A nanobody against a (2Fe-2S)-binding protein

A site made largely of loops poses a mixed chemical problem, because exposed backbone groups lie among both nonpolar and charged side chains. A nanobody was designed against such a surface on the (2Fe-2S)-binding protein of Rhizorhabdus dicambivorans. All structures were predicted, and every verdict on binding was computed from their interfaces rather than measured.

Target sequence: MLAADRQSHPMPGEIVPEQKFVPTISFTDVPSGKYVRHVVEGHDLLISRLRDDIYVVENLCSHQRQPLARGRIVGGSIACPVHGGMFDLRTGCAVKFPASRPIRIYASRVVDGIVEVDVGGA

Starting nanobody: EVQLVESGGGLVQAGGSLRLSCVASGINLGRYAMAWYRQPPGNERDWVATIIGGRLFYADSVKGRFTVSRDNAKNTLYLQMNSLEPEDTATYYCWDDRSRIWGQGTLVTVSS

The predicted pose of the binder on its target:
């Protein structure tokens, strides 16, 4: 199960990567079934909302390094507007050829109505 | 140099269990996205499970049978595989989203 950081402290001498949640946009700025492009600290993000859950992926298709922005969301996946490869917005995994490598994904949370994205260790 | 090394694969009878490990070196695994994939013989690499932050996601074919977990103290990602079926036969790879690398793979063979 989840073991790591809920055990209070790292062992002495252990290096644990720091989370770095940064504020982005209001939760209400992302309608359900939609996404908003947002750039923060050099990260070009698509912040999507599927029902009440926020999922954040890099705005970069892994097939030929094309932007994913302007792509459509279909069934919880985003289609690359250039070649039609599709990626699952929750996991980044490629789900339709020609997509094959995963796209980068980011942990996120909503605090006081603001979407925060973990850009740590970038 | 950053490396991911999978281990724990082997031959197991249907219904059995295995625990795979993916040990990272050259980086510390964070709380960010890591995943397991598998490549059945003669087929493409398929997604199995993802851990990102406090959230876990599984392919429909493995839900309820497989559990992904991470031990940051050991710099290791795990895949506990229970109730194994012959269709689970594959080379299993770990994926680290931060470094964008694959491990070398570990073979799991499930016999009838």
């Amino acid at each position: 199960m989840l073991a790591a950081d809920r055990q209070s402290h790292p062992m002495p001498g252990e290096i644990v990567p720091e989370q770095k949640f940064v504020p982005t946009i209001s939760f209400t700025d992302v309608p359900s079934g939609k996404y908003v492009r947002h750039v923060v600290e050099g990260h070009d993000l698509l912040i999507s909302r599927l029902r009440d859950d926020i999922y954040v992926v890099e705005n970069l298709c892994s097939h030929q390094r094309q932007p994913l922005a302007r792509g459509r969301i279909v069934g919880g996946s985003i289609a690359c507007p250039v070649h039609g490869g599709m990626f699952d917005l929750r996991t980044g995994c490629a789900v339709k050829f020609p997509a094959s490598r995963p796209i980068r994904i980011y942990a996120s949370r909503v605090v006081d109505g603001i979407v925060e994205v973990d850009v740590g260790g970038a | 140099e950053v490396q991911l090394v999978e281990s724990g694969g082997g031959l197991v009878q249907a219904g059995g269990s295995l625990r795979l490990s993916c040990v990272a070196s050259g980086i510390n695994l964070g709380r960010y996205a890591m995943a397991w994939y598998r490549q059945p013989p003669g087929n493409e690499r398929d997604w199995v499970a993802t851990i990102i932050g406090g959230r876990l996601f599984y392919a429909d074919s493995v839900k309820g049978r497989f559990t992904v977990s991470r031990d940051n103290a050991k710099n290791t990602l795990y895949l506990q595989m229970n109730s194994l079926e012959p269709e689970d036969t594959a080379t299993y790879y770990c994926w680290d989203d931060r470094s964008r690398i694959w491990g070398q793979g570990t073979l799991v063979t499930v016999s009838s």

Numbering runs sequentially along each chain, not by an antibody scheme. Each step altered the current lead, the best nanobody up to that point.

The first step combined Y to R at position 32 in CDR1 with R to T at position 98 and R to L at position 100 in CDR3. The modelled interaction became much weaker. The original residues had hydrogen-bonded to the target backbone at E18, G120, G121 and P102. The variant could not be placed reliably, and no single substitution could be blamed.

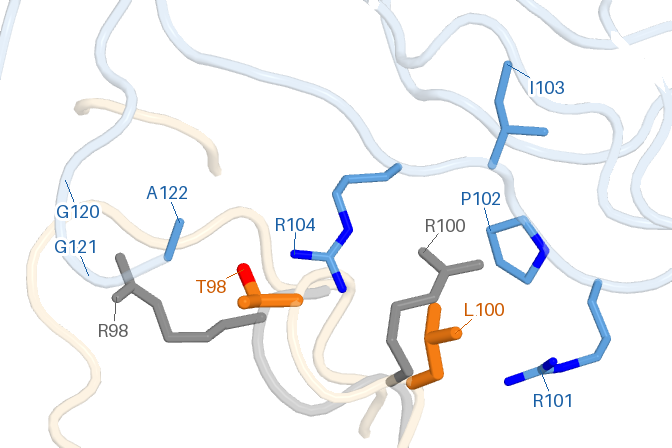
R to T at position 98 and R to L at position 100, overlaid on the earlier pose near target R104 and G121, with old side chains gray, new ones orange and target residues blue. The close-ups each come from a single predicted structure, whose polar contacts are dashed; only those that persist from model to model count as bonds in the text.

Changing R to N at position 31 in CDR1 was predicted to be advantageous, and this variant became the current lead. Arginine had bonded to the backbone of target P17 and rested against Q19, whereas asparagine only grazed Q19, A107 and D118. Two framework contacts with target P102 also disappeared, so the contacts did not explain the gain.

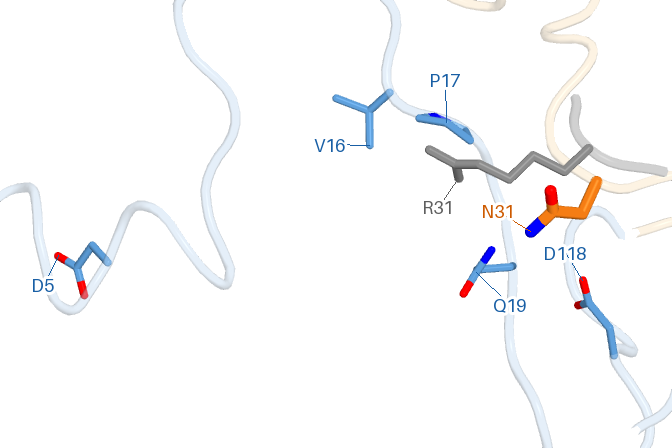
R to N at position 31, near target P17, Q19 and D118.

With R to Y at position 98, the modelled interaction weakened sharply. In the current lead, this arginine formed a salt bridge with target E18 and lay against G121. Losing the charge pair may have mattered, but the variant gave no dependable pose to inspect.

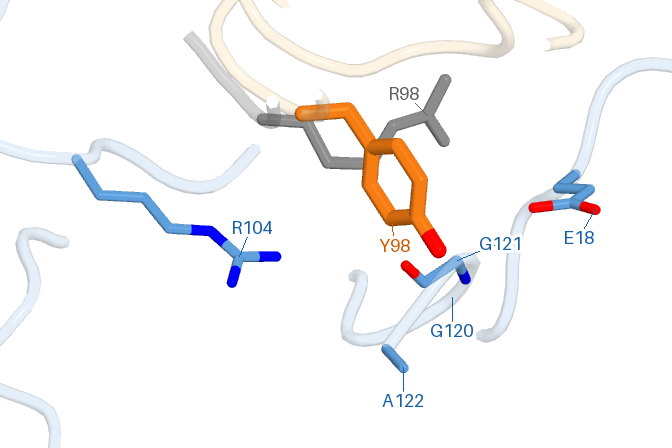
R to Y at position 98, overlaid on the earlier pose near target E18 and G121.

The next step joined N to T at position 28 in CDR1 with R to Y at position 98 and R to Q at position 100. The modelled interaction grew stronger, and all three were carried forward. Where asparagine had simply touched target I15, threonine hydrogen-bonded to E14, paired backbones with I15 and packed against V16. Binder G26 and I27 also engaged this stretch, although binder Y32 lost its bonds to target G120 and G121.

The new tyrosine gave up the salt bridge but contacted target I15, P17, G121 and A122, while glutamine removed a positive charge from beside target R101. Since the tyrosine had fared badly alone, its value apparently depended on one or both companions.

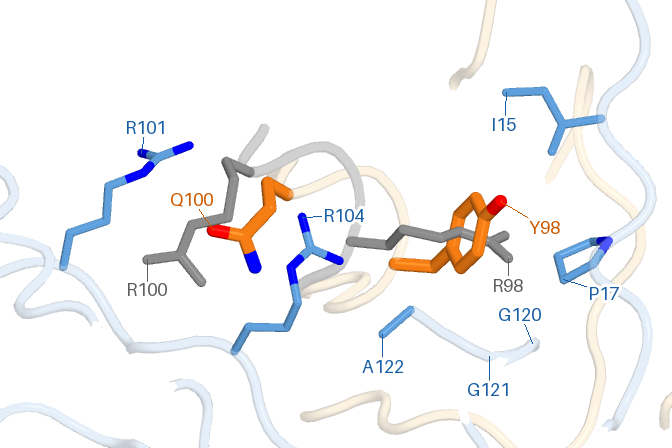
R to Y at position 98 and R to Q at position 100, among target I15, P17, R101, R104 and G121.

Substituting F to W at position 57 in CDR2 was predicted to be severely damaging. Phenylalanine had fitted against target Y55, R90 and T91, but tryptophan reached only Y55, and binder T50 lost its contact with target T91. The larger ring probably could not sit in the same space.

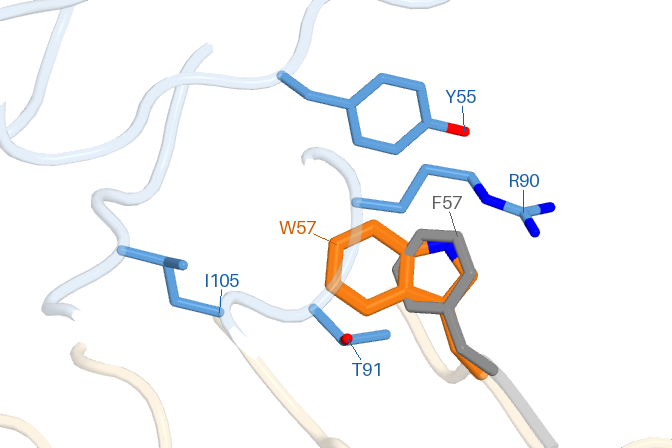
F to W at position 57, beside target Y55, R90 and T91.

A step from D to N at position 97 in CDR3 strengthened the modelled interaction and was kept. Asparagine preserved the contacts with target R104 and I105 and added a hydrogen bond to the backbone of I103. An amide can donate as well as accept hydrogen bonds, which plausibly suited this exposed backbone better than a carboxylate did.

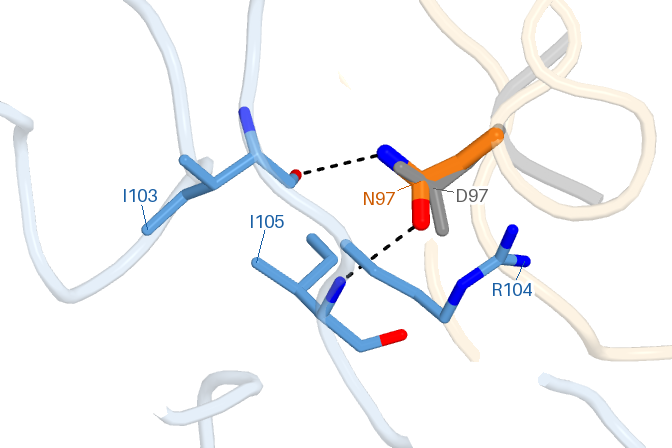
D to N at position 97, alongside target I103, R104 and I105.

After T to Y at position 50 in CDR2, the modelled interaction was far weaker. Tyrosine retained the packing against target T91, bonded to its backbone and reached I105. However, binder T28 lost a backbone bond to target E14, and binder N97 its bond to target I103. The added bulk may have disturbed the fit elsewhere.

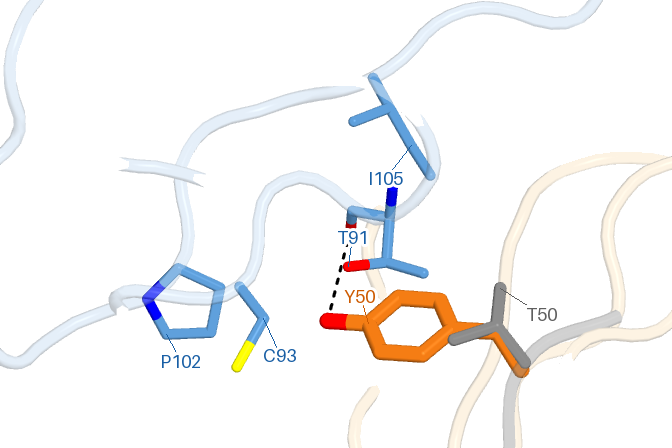
T to Y at position 50, near target T91 and I105.

The substitution N to S at position 97 was predicted to be highly damaging. Serine only brushed target R104 and I105, making none of asparagine's hydrogen bonds, and neighbouring binder Y98 lost contacts with target R104 and A122. Serine was probably too short to reach backbone groups available to asparagine or aspartate.

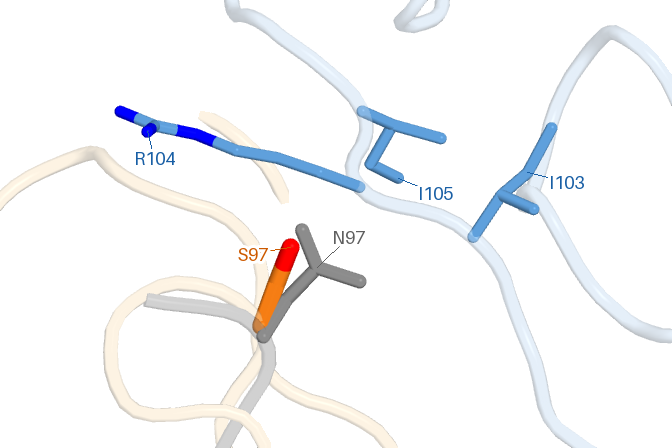
N to S at position 97, alongside target I103, R104 and I105.

A charge reversal in CDR2, R to E at position 55, weakened the modelled interaction. Arginine had bonded to the backbone of target I54 and both bonded to and lain against Y55. Glutamate made no lasting contact, perhaps because it lacked arginine's reach and hydrogen-bond donors.

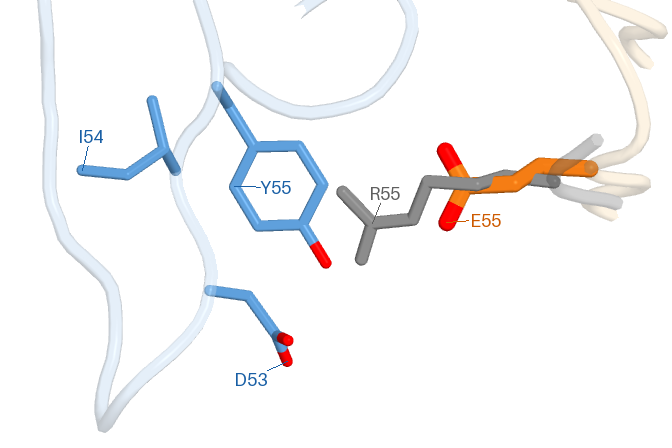
R to E at position 55, near target D53, I54 and Y55.

Changing A to Y at position 33 in CDR1 made the modelled interaction much weaker. Both residues touched target I105, so the ring gained no new partner. Meanwhile binder I52 lost target Y106 and binder N97 lost its bond to target I103, suggesting crowding.

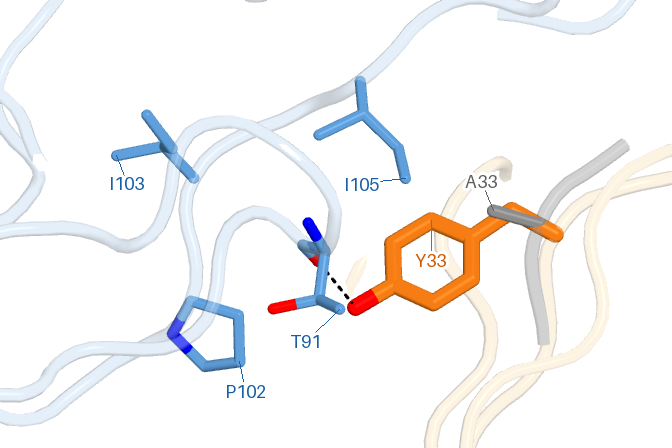
A to Y at position 33, near target I103 and I105.

Three substitutions then came together: I to M at position 27 in CDR1, I to D at position 52 in CDR2 and I to N at position 101 in CDR3. The set was predicted to be very damaging. Methionine kept the contacts with target I15 and P17, and position 101 had hardly touched the target. Aspartate lost nearly all of isoleucine's packing on target I105, Y106 and A107. A charge on that patch was a plausible cause, though not isolated, and binder T28 also lost contacts.

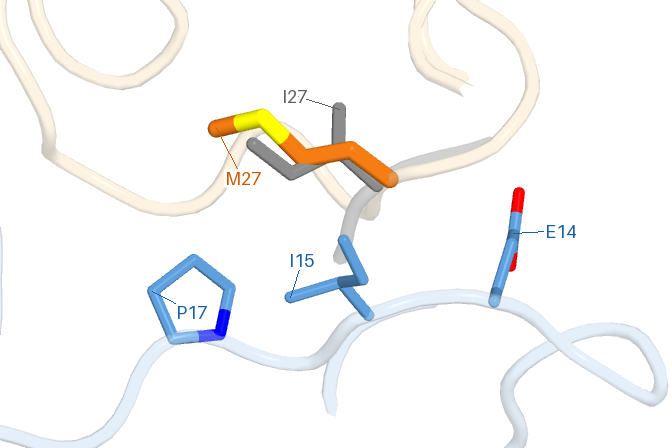
I to M at position 27, beside target E14, I15 and P17.

Another step combined T to E at position 28, N to R at position 31 and Y to W at position 98, and the modelled interaction weakened greatly. Glutamate lost threonine's bonds to target E14, possibly through repulsion, and tryptophan no longer reached I15 or P17. Arginine gained contacts, but the pose shifted and binder G26 and I27 let go of the target. The individual effects could not be separated.

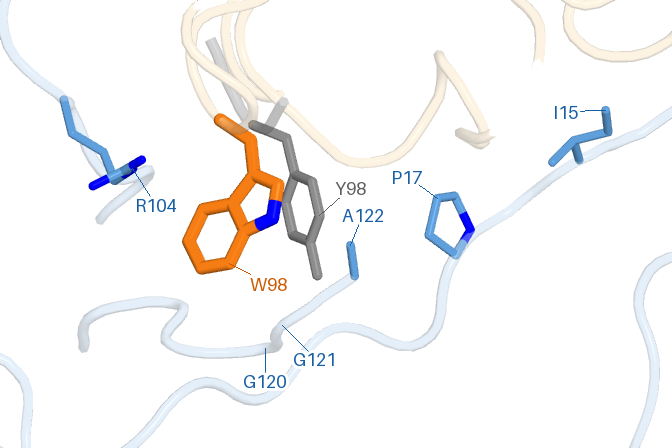
Y to W at position 98, among target I15, P17, R104 and G121.

Together, M to T at position 34 in CDR1, I to N at position 52 and Q to R at position 100 gave a weaker modelled interaction. Position 34 had no stable target contact in either form. Asparagine exchanged packing on target Y106 and A107 for bonds to their backbone, and arginine formed a salt bridge with target E58. These gains apparently did not offset losses that included contacts from binder T28, Y32 and Y37.

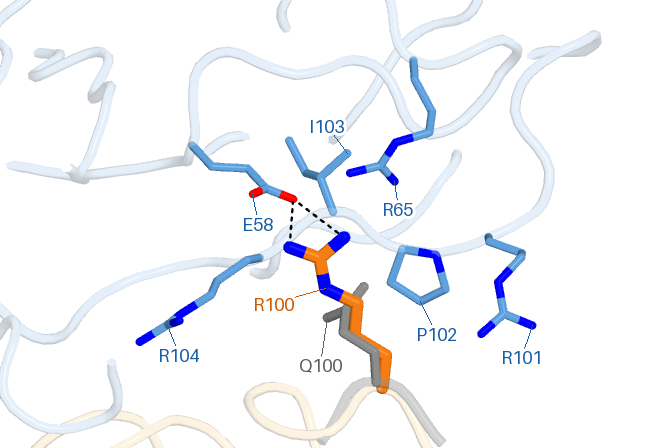
Q to R at position 100, near target E58, R101 and R104.

The substitution Y to F at position 32 was predicted to be tolerated, leaving the current lead in place. Both rings lay against target P17 and G121, so the hydroxyl seemed dispensable in this design.

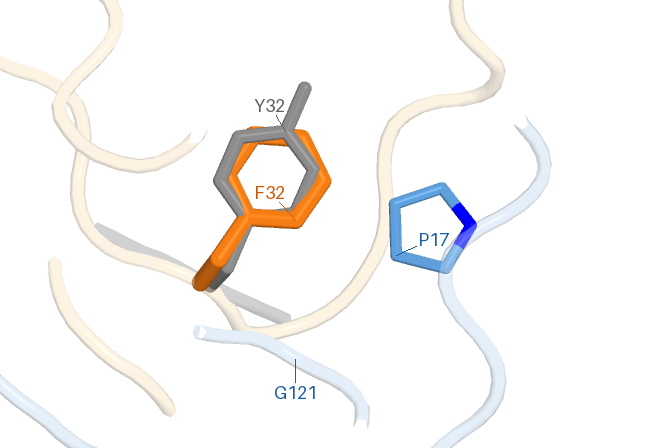
Y to F at position 32, beside target P17 and G121.

With Y to K at position 98, the modelled interaction became weaker. Of tyrosine's target partners, lysine kept only G121. The pose moved, and binder G26 and I27 lost their contacts, suggesting that the ring had helped hold the target loop against CDR1.

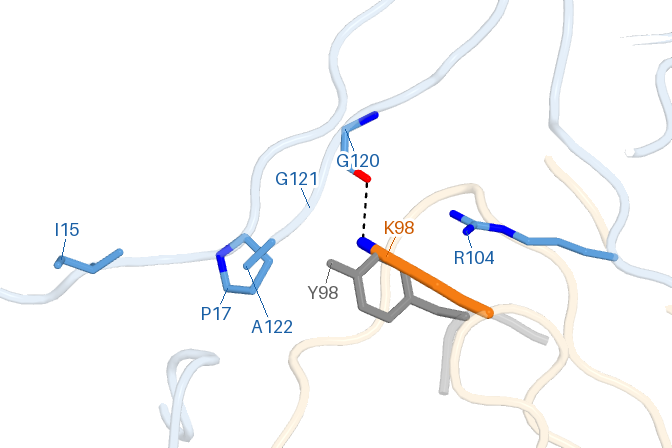
Y to K at position 98, among target I15, P17, G121 and A122.

Shortening I to V at position 52 left the modelled interaction essentially unchanged and was not adopted. Valine lost target Y106 but still covered I105 and A107, while binder N31 gained a bond to target D118. A smaller branched hydrocarbon appeared sufficient.

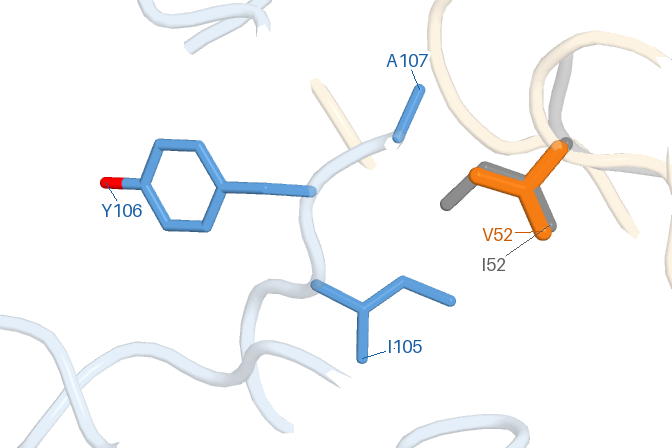
I to V at position 52, against target I105, Y106 and A107.

Changing I to D at position 27 was predicted to be strongly damaging. Isoleucine had nestled against target I15 and P17, whereas aspartate found no steady partner. The pose shifted, and binder G26 and T28 lost hydrogen bonds, despite gains in CDR3. The nonpolar patch probably could not repay the cost of stripping water from a carboxylate.

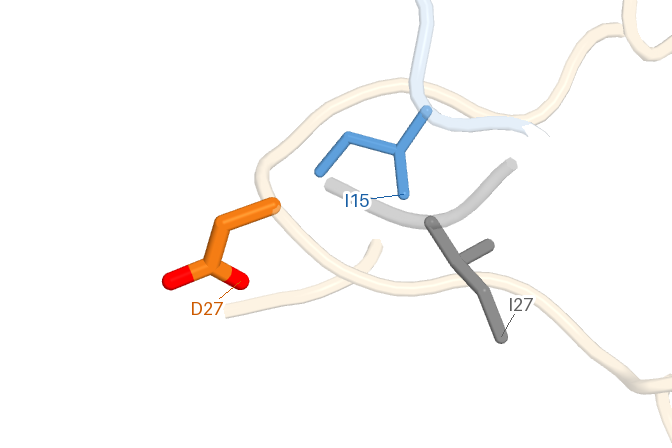
I to D at position 27, near target I15, with the earlier binder overlaid on the new pose.

A step from I to F at position 52 weakened the modelled interaction. Phenylalanine touched the same three target residues, but binder R55, F57 and N97 lost contacts with target I54, Y55 and I103, respectively. The ring may have nudged the surfaces apart.

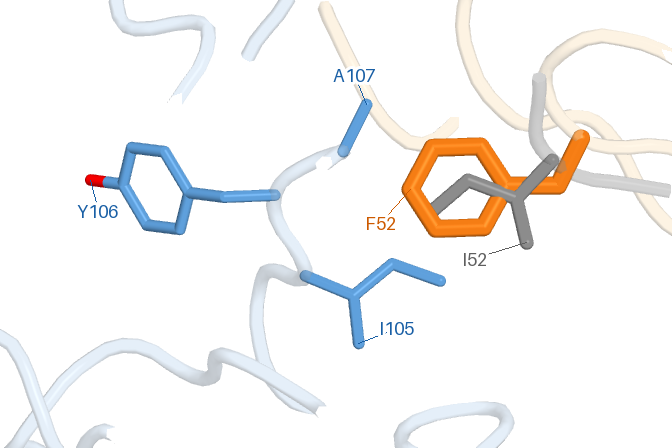
I to F at position 52, against target I105, Y106 and A107.

The best design overall carried N to T at position 28, R to N at position 31, D to N at position 97, R to Y at position 98 and R to Q at position 100. Its interface was confidently predicted, and its modelled interaction was far stronger than that of the starting nanobody.

Final nanobody: EVQLVESGGGLVQAGGSLRLSCVASGITLGNYAMAWYRQPPGNERDWVATIIGGRLFYADSVKGRFTVSRDNAKNTLYLQMNSLEPEDTATYYCWDNYSQIWGQGTLVTVSS

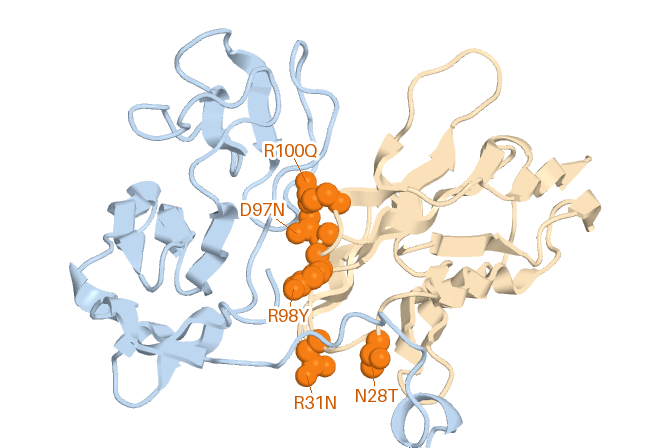
The final complex, with the target pale blue, the binder pale orange and side chains that differ from the start as orange spheres.

The predictions favored a binder that satisfied the target's exposed backbone and covered the adjoining nonpolar patches with closely sized side chains. Along target E14 to P17, that meant backbone pairing from binder G26 and T28, a hydrophobic residue at position 27 and an aromatic ring at 32. Tyrosine at 98 linked this loop to the target's C terminus when accompanied by binder T28 and Q100. Along target I103 to A107, the preferred binder residues were an amide at 97, a small side chain at 33 and a branched aliphatic one at 52. Binder T50, R55 and F57 served the patch around target Y55 and T91, and asparagine was preferred to arginine at 31 for no evident reason.

The predictions disfavored extra bulk at binder positions 33, 50, 52 and 57, acidic residues at 27 and 55, serine at 97 and lysine at 98. A new local contact was no assurance of a better design when established hydrogen bonds were lost elsewhere.